# Designing a minibinder for a DUF6968 domain protein

The target is a DUF6968 domain-containing protein from an unclassified Hyphomicrobiales bacterium.

Target sequence: MLKRRLNLKIQNSLLFVDIRVFPPRESDGCWMCRYEIEWPEGRQTMEAGGSDSVQSLIGALQMIGADLYTSSYHRNGELQSLGDGWTGYGFPVPYNLRDALIGEDARFF

Starting binder sequence: SSFDEIKEKLKEMIKDAEKEIEKLQKEDDDIDFEKVKELLEKAQESLKKLKKGNPIAYNKVYIIIKELEYELGKVEYLIKQRQ

This is the structural model for those sequences.
């Protein structure tokens, strides 16, 4: 299981957004990679598909990036970067969302 | 089934986006919604073609919906600036 915690600053409160990526699993010739994002309003659960385990994992990371960058928390400036010199969240996005990336996310992804 | 659950999540996301478009259009009728409406149609078409056993196909529907949400965020920001 892969894990990342992002900081969320809402008004005067510090909250956390815990992100979990589970091992890809095969069912009926399809690979699926489950991920969870613990938003303040509730847990989001989603899966990314692939023809193999690697493709489903890459898809999950890209969907997480898409979820973060399209969130109101990102739009409102509340979702904090990883820190320690990394501006951004450390997740790629699908190519159609490349213009949403900031800082180090834009340089590496 | 996992496929049925994911497909229902996608339908709900598209429905939510459609409601947001209607809301924003009522708030400002001078803004160009062409790109947003194009993406909505693309998402709806992609969802109709979605079939079991094609793991990449539903990723593609998801990312079209996310592009729609991204464009809607920009439209909403523009409307608020004009108010």
């Amino acid at each position: 299981m892969l894990k990342r915690r992002l900081n969320l600053k809402i008004q005067n409160s510090l909250l956390f957004v815990d992100i979990r990526v589970f091992p890809p699993r095969e069912s009926d010739g399809c690979w699926m990679c489950r991920y969870e994002i613990e938003w303040p309003e509730g847990r989001q659960t989603m899966e990314a598909g692939g023809s193999d385990s690697v493709q489903s994992l890459i898809g999950a990371l890209q969907m997480i990036g898409a979820d973060l960058y399209t969130s109101s928390y990102h739009r409102n400036g509340e979702l904090q970067s990883l820190g320690d010199g990394w501006t951004g969240y450390g997740f790629p996005v699908p190519y159609n969302l490349r213009d949403a990336l900031i800082g180090e996310d834009a340089r590496f992804f | 089934s996992s496929f049925d659950e994911i497909k229902e999540k996608l339908k709900e996301m598209i429905k939510d986006a459609e409601k947001e478009i209607e809301k924003l259009q009522k708030e400002d009728d001078d803004i160009d919604f062409e790109k947003v409406k194009e993406l909505l149609e693309k998402a709806q078409e992609s969802l109709k073609k979605l079939k079991k056993g094609n793991p990449i196909a539903y990723n593609k529907v998801y990312i079209i919906i996310k592009e729609l949400e991204y464009e809607l965020g920009k439209v909403e920001y523009l409307i608020k600036q004009r108010q």

All structures and outcomes here are computed predictions, and none has been measured in an experiment.

## K66H

What happens when histidine replaces the binder's K66, in helix 3?

The mutant ranks far lower than its parent, the starting design. Lysine lies against the target's A66 and T70 and forms a salt bridge with its D67. Histidine keeps these neighbours and hydrogen-bonds to D67 and T70, but it is shorter and mostly uncharged. Hydrogen bonds appear to be a poor substitute for the charge pair.

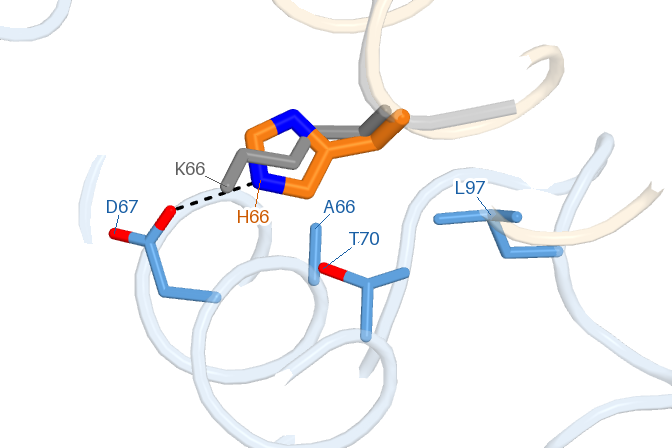
K66H beside target A66, D67, T70 and L97, with the old side chain gray, the new one orange and target residues blue. Throughout, dashed lines are the polar contacts of just the one model drawn; the text counts only contacts that most of the models share.

## P55S and K66G

How does the binder fare with P55S and K66G, both in helix 3?

It ranks far lower, and no reliable bound arrangement emerges. In the parent, proline rests on the target's C30, G49 and G50, while lysine pairs with its D67. Both interactions are presumably weakened, but this mutant cannot separate their effects.

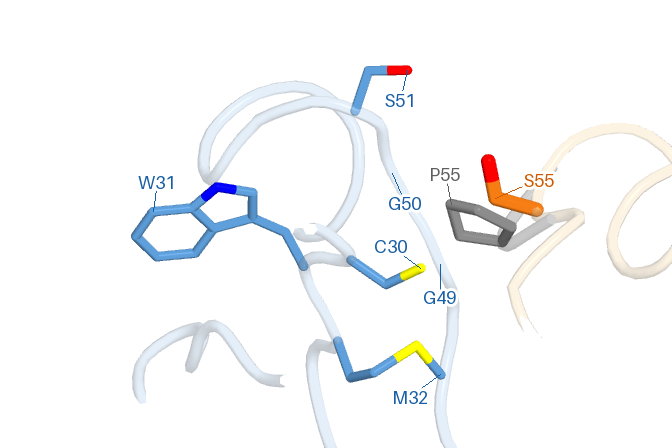
P55S, overlaid on the parent's pose, near target C30, G49 and G50.

## G53Q and I64V

What follows from G53Q in a binder loop together with I64V in helix 3?

The ranking falls sharply, and the binder's placement becomes uncertain. The original glycine only grazes the target's C30, and the isoleucine its N96, so contacts explain little. The loop may need glycine's flexibility, though either change could be responsible.

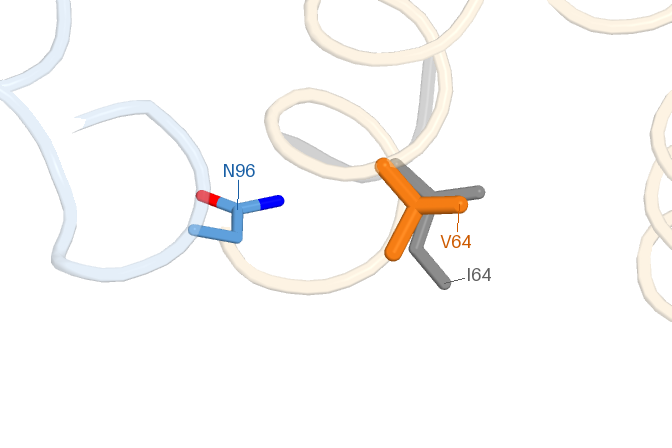
I64V beside target N96.

## E67K

What does reversing the charge of the binder's E67, in helix 3, do?

This mutant ranks much lower and cannot be placed on the target with confidence. Glutamate lies against the target's N96 and hydrogen-bonds to it. Lysine cannot accept a hydrogen bond from that amide, which may contribute to the loss.

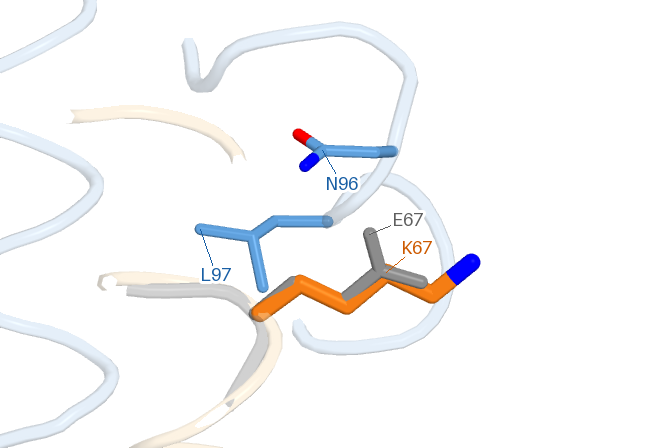
E67K, overlaid on the parent's pose, near target N96 and L97.

## P55R and E67K

And if E67K is combined with P55R, near the start of the same helix?

Again the result ranks far below the parent, without a dependable pose. A long, charged arginine seems ill suited to proline's seat on the target's G49 and G50. However, E67K alone has a similar outcome, so arginine's own effect is unknown.

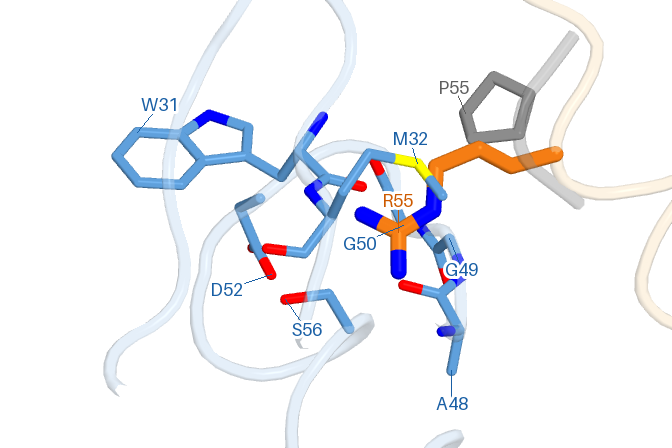
P55R, overlaid on the parent's pose, near target M32, G49, G50 and D52.

## E67D and E69R

How do E67D and E69R fare together in helix 3?

The pair ranks far lower. Aspartate still hydrogen-bonds to the target's N96, and arginine leans on the target's T70, which glutamate only brushed. Meanwhile, the backbone of the binder's I63 loses its hydrogen bond to N96. The shorter acid might shift the helix against this target loop, but neither change is isolated.

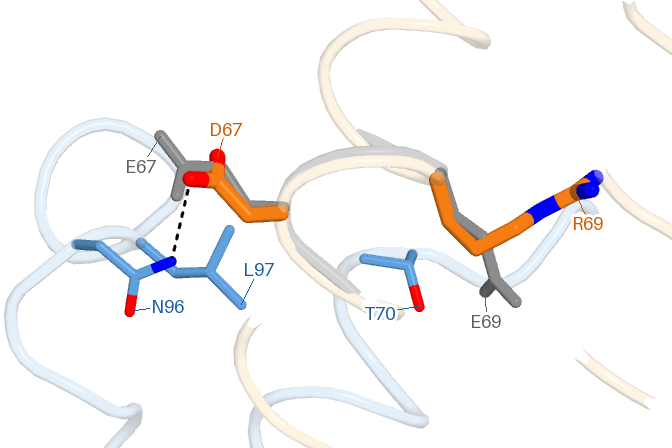
E67D and E69R with target T70, N96 and L97.

## N59F

What if phenylalanine takes the place of the binder's N59, in helix 3?

The ranking is about the same, and the starting design remains the parent. Asparagine touches the target's A48 and G49 and hydrogen-bonds to the G49 backbone. The ring instead meets the target's G59, Q62 and M63. New packing seems to offset the lost polar contact.

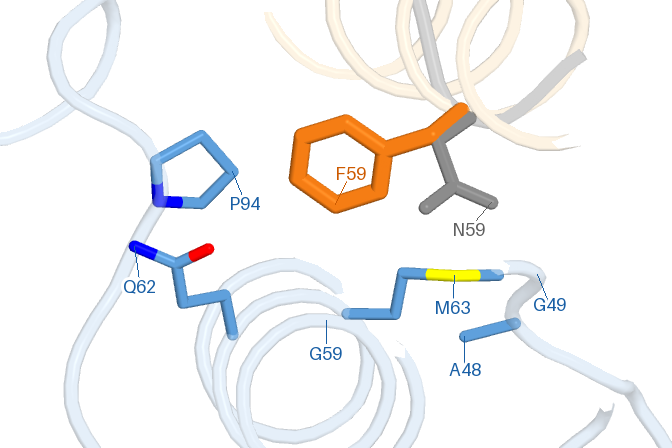
N59F among target A48, G49, G59, Q62 and M63.

## K52P and Y77D

What comes of K52P in a binder loop and Y77D late in helix 3?

This mutant ranks higher and becomes the parent. Position 52 has no lasting target contact before or after, while aspartate comes just within reach of the target's R75, unlike tyrosine. Elsewhere, the binder's Y58 gains contact with target E47 and M63, including a hydrogen bond to the E47 backbone, and the binder's S2 and I6 let go of E47. Proline may stiffen the loop and aspartate may attract the arginine, but the credit cannot be divided.

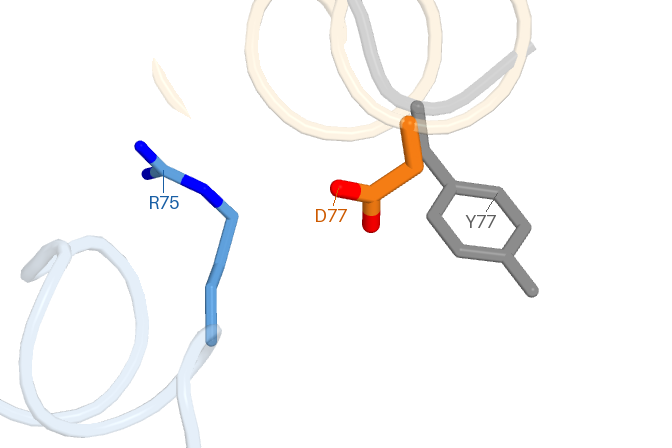
Y77D beside target R75.

## G73L

How does leucine do in place of the binder's G73, in helix 3?

It ranks lower than the new parent. Glycine hardly reaches the target's R75, whereas leucine presses against both T70 and R75. The added contact does not help, perhaps because a bulky hydrophobic group crowds these polar residues.

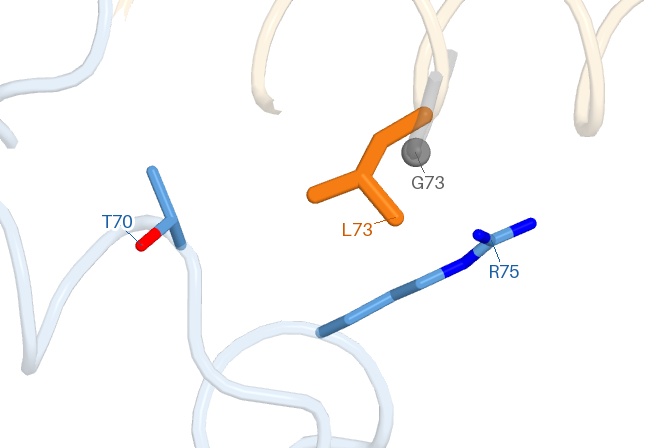
G73L beside target T70 and R75.

## P55L

What is the effect of P55L at the beginning of the binder's helix 3?

The mutant ranks lower. Leucine keeps proline's contacts with the target's C30 and G49 but exchanges G50 for M32, and the binder's Y58 no longer packs against target E47. Proline's compact ring probably fits this glycine-rich strand better, and it also suits the first turn of a helix.

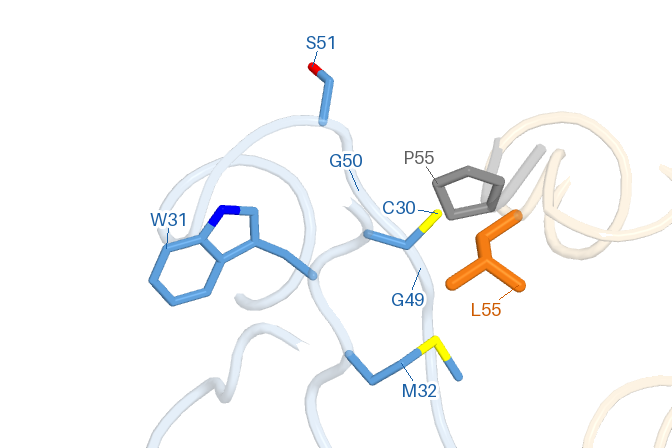
P55L near target C30, M32, G49 and G50.

## K66G

What happens when K66G is the only change to the parent?

The ranking drops far lower. Glycine makes only glancing contact with the target's T70 and L97, giving up lysine's packing and its salt bridge to target D67. Together with the histidine result, this suggests that the site needs both reach and positive charge. Glycine may also loosen the helix.

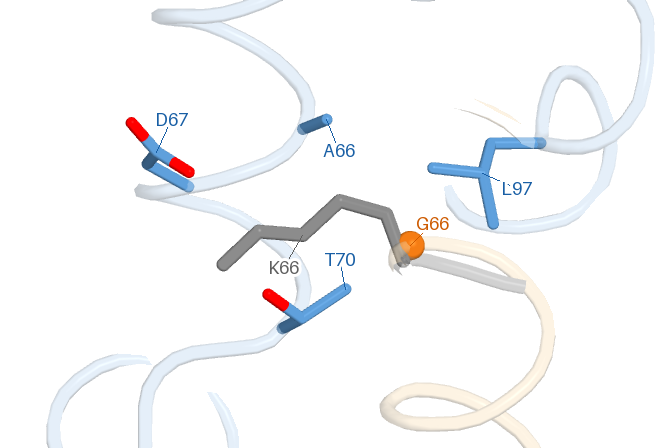
K66G near target A66, D67, T70 and L97.

## K66Y and D77S

Where does a mutant with K66Y and D77S, both in helix 3, land?

It ranks below the parent. Tyrosine packs against the target's M63, A66 and L97 and hydrogen-bonds to its D67, but cannot form a salt bridge. Serine, like aspartate, only skims target R75, and the binder's Y58 loses its hold on target E47 and M63. The result fits a preference for lysine at 66, although D77S may contribute.

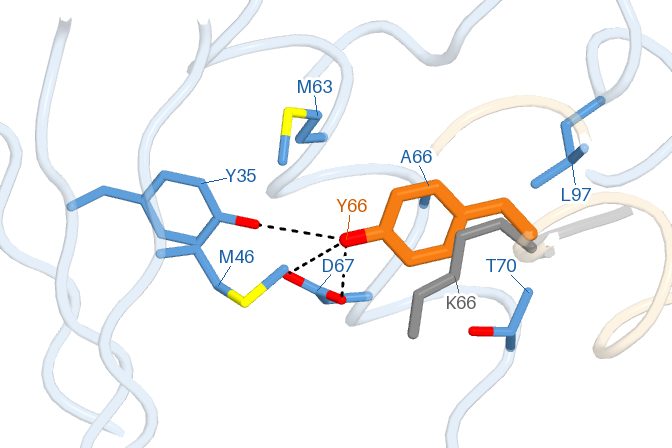
K66Y among target M63, A66, D67, T70 and L97.

## Y70Q

What does Y70Q do in the binder's helix 3?

Glutamine ranks lower. Tyrosine covers the target's L97 and A100, while glutamine reaches only L97. A broad ring seems to suit this hydrophobic patch better than a slender polar side chain.

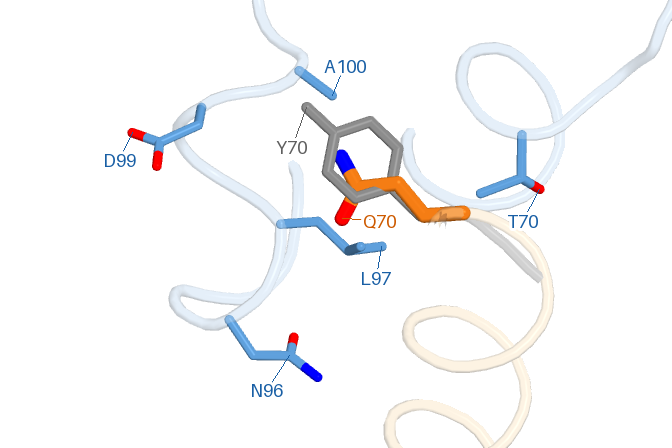
Y70Q near target L97, D99 and A100.

## I63F

How does the binder respond to I63F, in the middle of helix 3?

The mutant ranks higher, so F63 is carried forward with P52 and D77. Isoleucine touches the target's P94 and N96. Phenylalanine keeps the P94 contact and the backbone hydrogen bond to N96, and extends to the target's Q62 and M63. Nearby, the binder's N59 gains contact with target M63, and its Y70 hydrogen-bonds to the backbone of target D99. The larger ring probably fills space between the target's helix and loop.

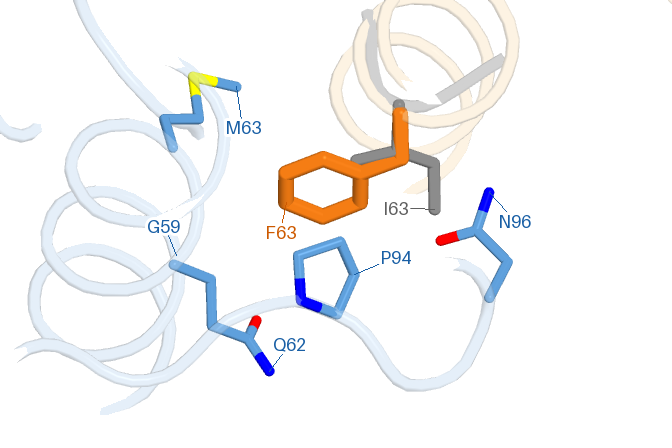
I63F among target Q62, M63, P94 and N96.

## G53F

What if the binder's loop residue G53 becomes phenylalanine?

The mutant ranks far below its parent. Glycine's faint contact with the target's C30 disappears, and the ring finds no regular partner. Farther away, the binder's K9 loses target T45 and M46, and its Y58 stops packing on target E47. As with the mutant containing G53Q, the loop may be unable to keep its shape without glycine.

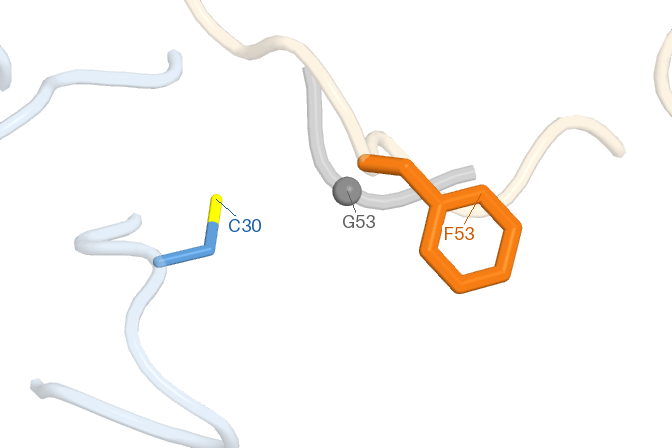
G53F near target C30.

## Y62N and Y70F

What results from Y62N and Y70F together in helix 3?

This combination ranks much lower. The binder's Y62 hydrogen-bonds to target Y35 and D67 and packs on target M46 and M63, whereas asparagine retains only M63. At 70, phenylalanine still covers target L97 and A100 but loses the hydrogen bond to the D99 backbone. Y62N gives up more and is the likelier cause, though it is not tested alone.

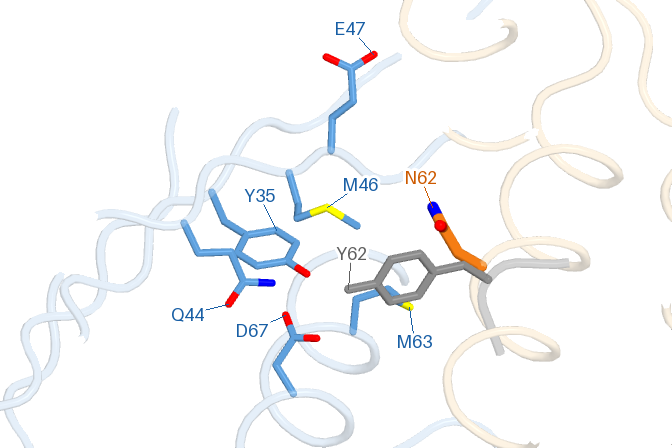
Y62N near target Y35, M46, M63 and D67.

## K9Q and Q81R

How do K9Q in helix 1 and Q81R at the end of helix 3 affect the binder?

The ranking is essentially unchanged, and the parent stays. Glutamine at 9 keeps lysine's contact with the target's M46 but not its hydrogen bond to the T45 backbone. Neither residue at 81 engages the target consistently.

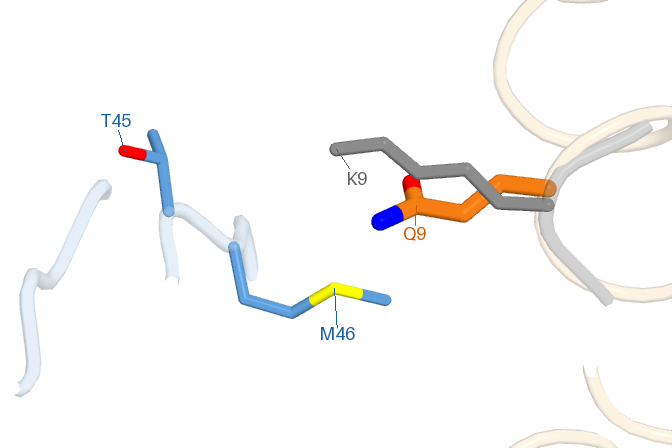
K9Q beside target T45 and M46.

## K9Q

And what does K9Q do by itself?

It ranks level with the parent and is not kept. Contact with the target's M46 again survives while the hydrogen bond to T45 goes, which suggests that this bond contributes little.

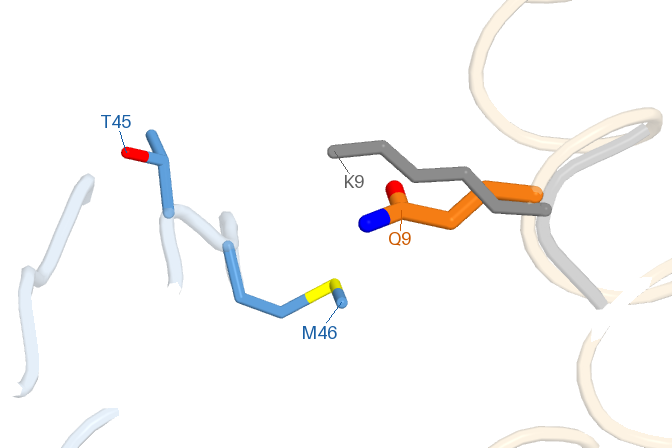
K9Q beside target T45 and M46.

## What the target wants from a binder

The best design carries K52P, I63F and Y77D. It ranks higher than the start, and its interface is predicted with confidence.

Final binder sequence: SSFDEIKEKLKEMIKDAEKEIEKLQKEDDDIDFEKVKELLEKAQESLKKLKPGNPIAYNKVYFIIKELEYELGKVEDLIKQRQ

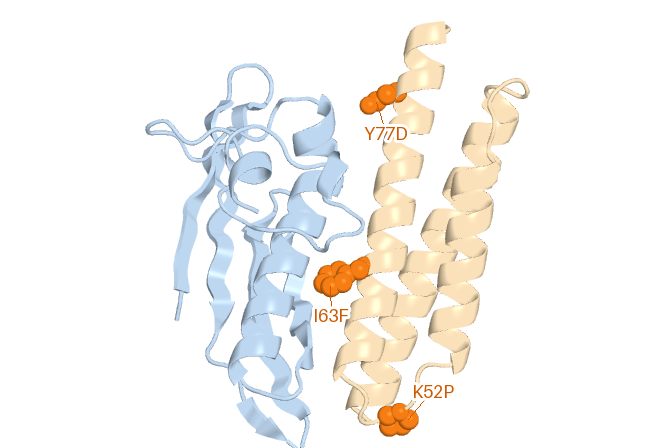
The final complex, with the target pale blue, the binder pale orange and side chains that differ from the start as orange spheres.

The predictions favor an interface carried by the binder's helix 3. Near its start, compact P55 sits on the target's C30, G49 and G50, with glycine at 53 in the preceding loop. Aromatic residues provide much of the packing: the binder's F63 lies between target Q62, M63 and P94, and its Y70 covers target L97 and A100. Binder Y58 and Y62 add both packing and hydrogen bonds around target E47, M63 and D67, though neither is changed on its own.

The favored polar pairings are binder K66 with target D67, and binder E67 with target N96. In the final model, binder E76 and D77 also form salt bridges with target R75, but the benefit of D77 is not separated from that of P52.

Binder positions 9 and 81 tolerate the polar replacements tried, and 59 accepts either asparagine or phenylalanine. The predictions argue against bulk at 53, 55 or 73, losing the lysine at 66, reversing the charge at 67, and replacing the tyrosine at 70, and probably at 62, with a smaller polar side chain.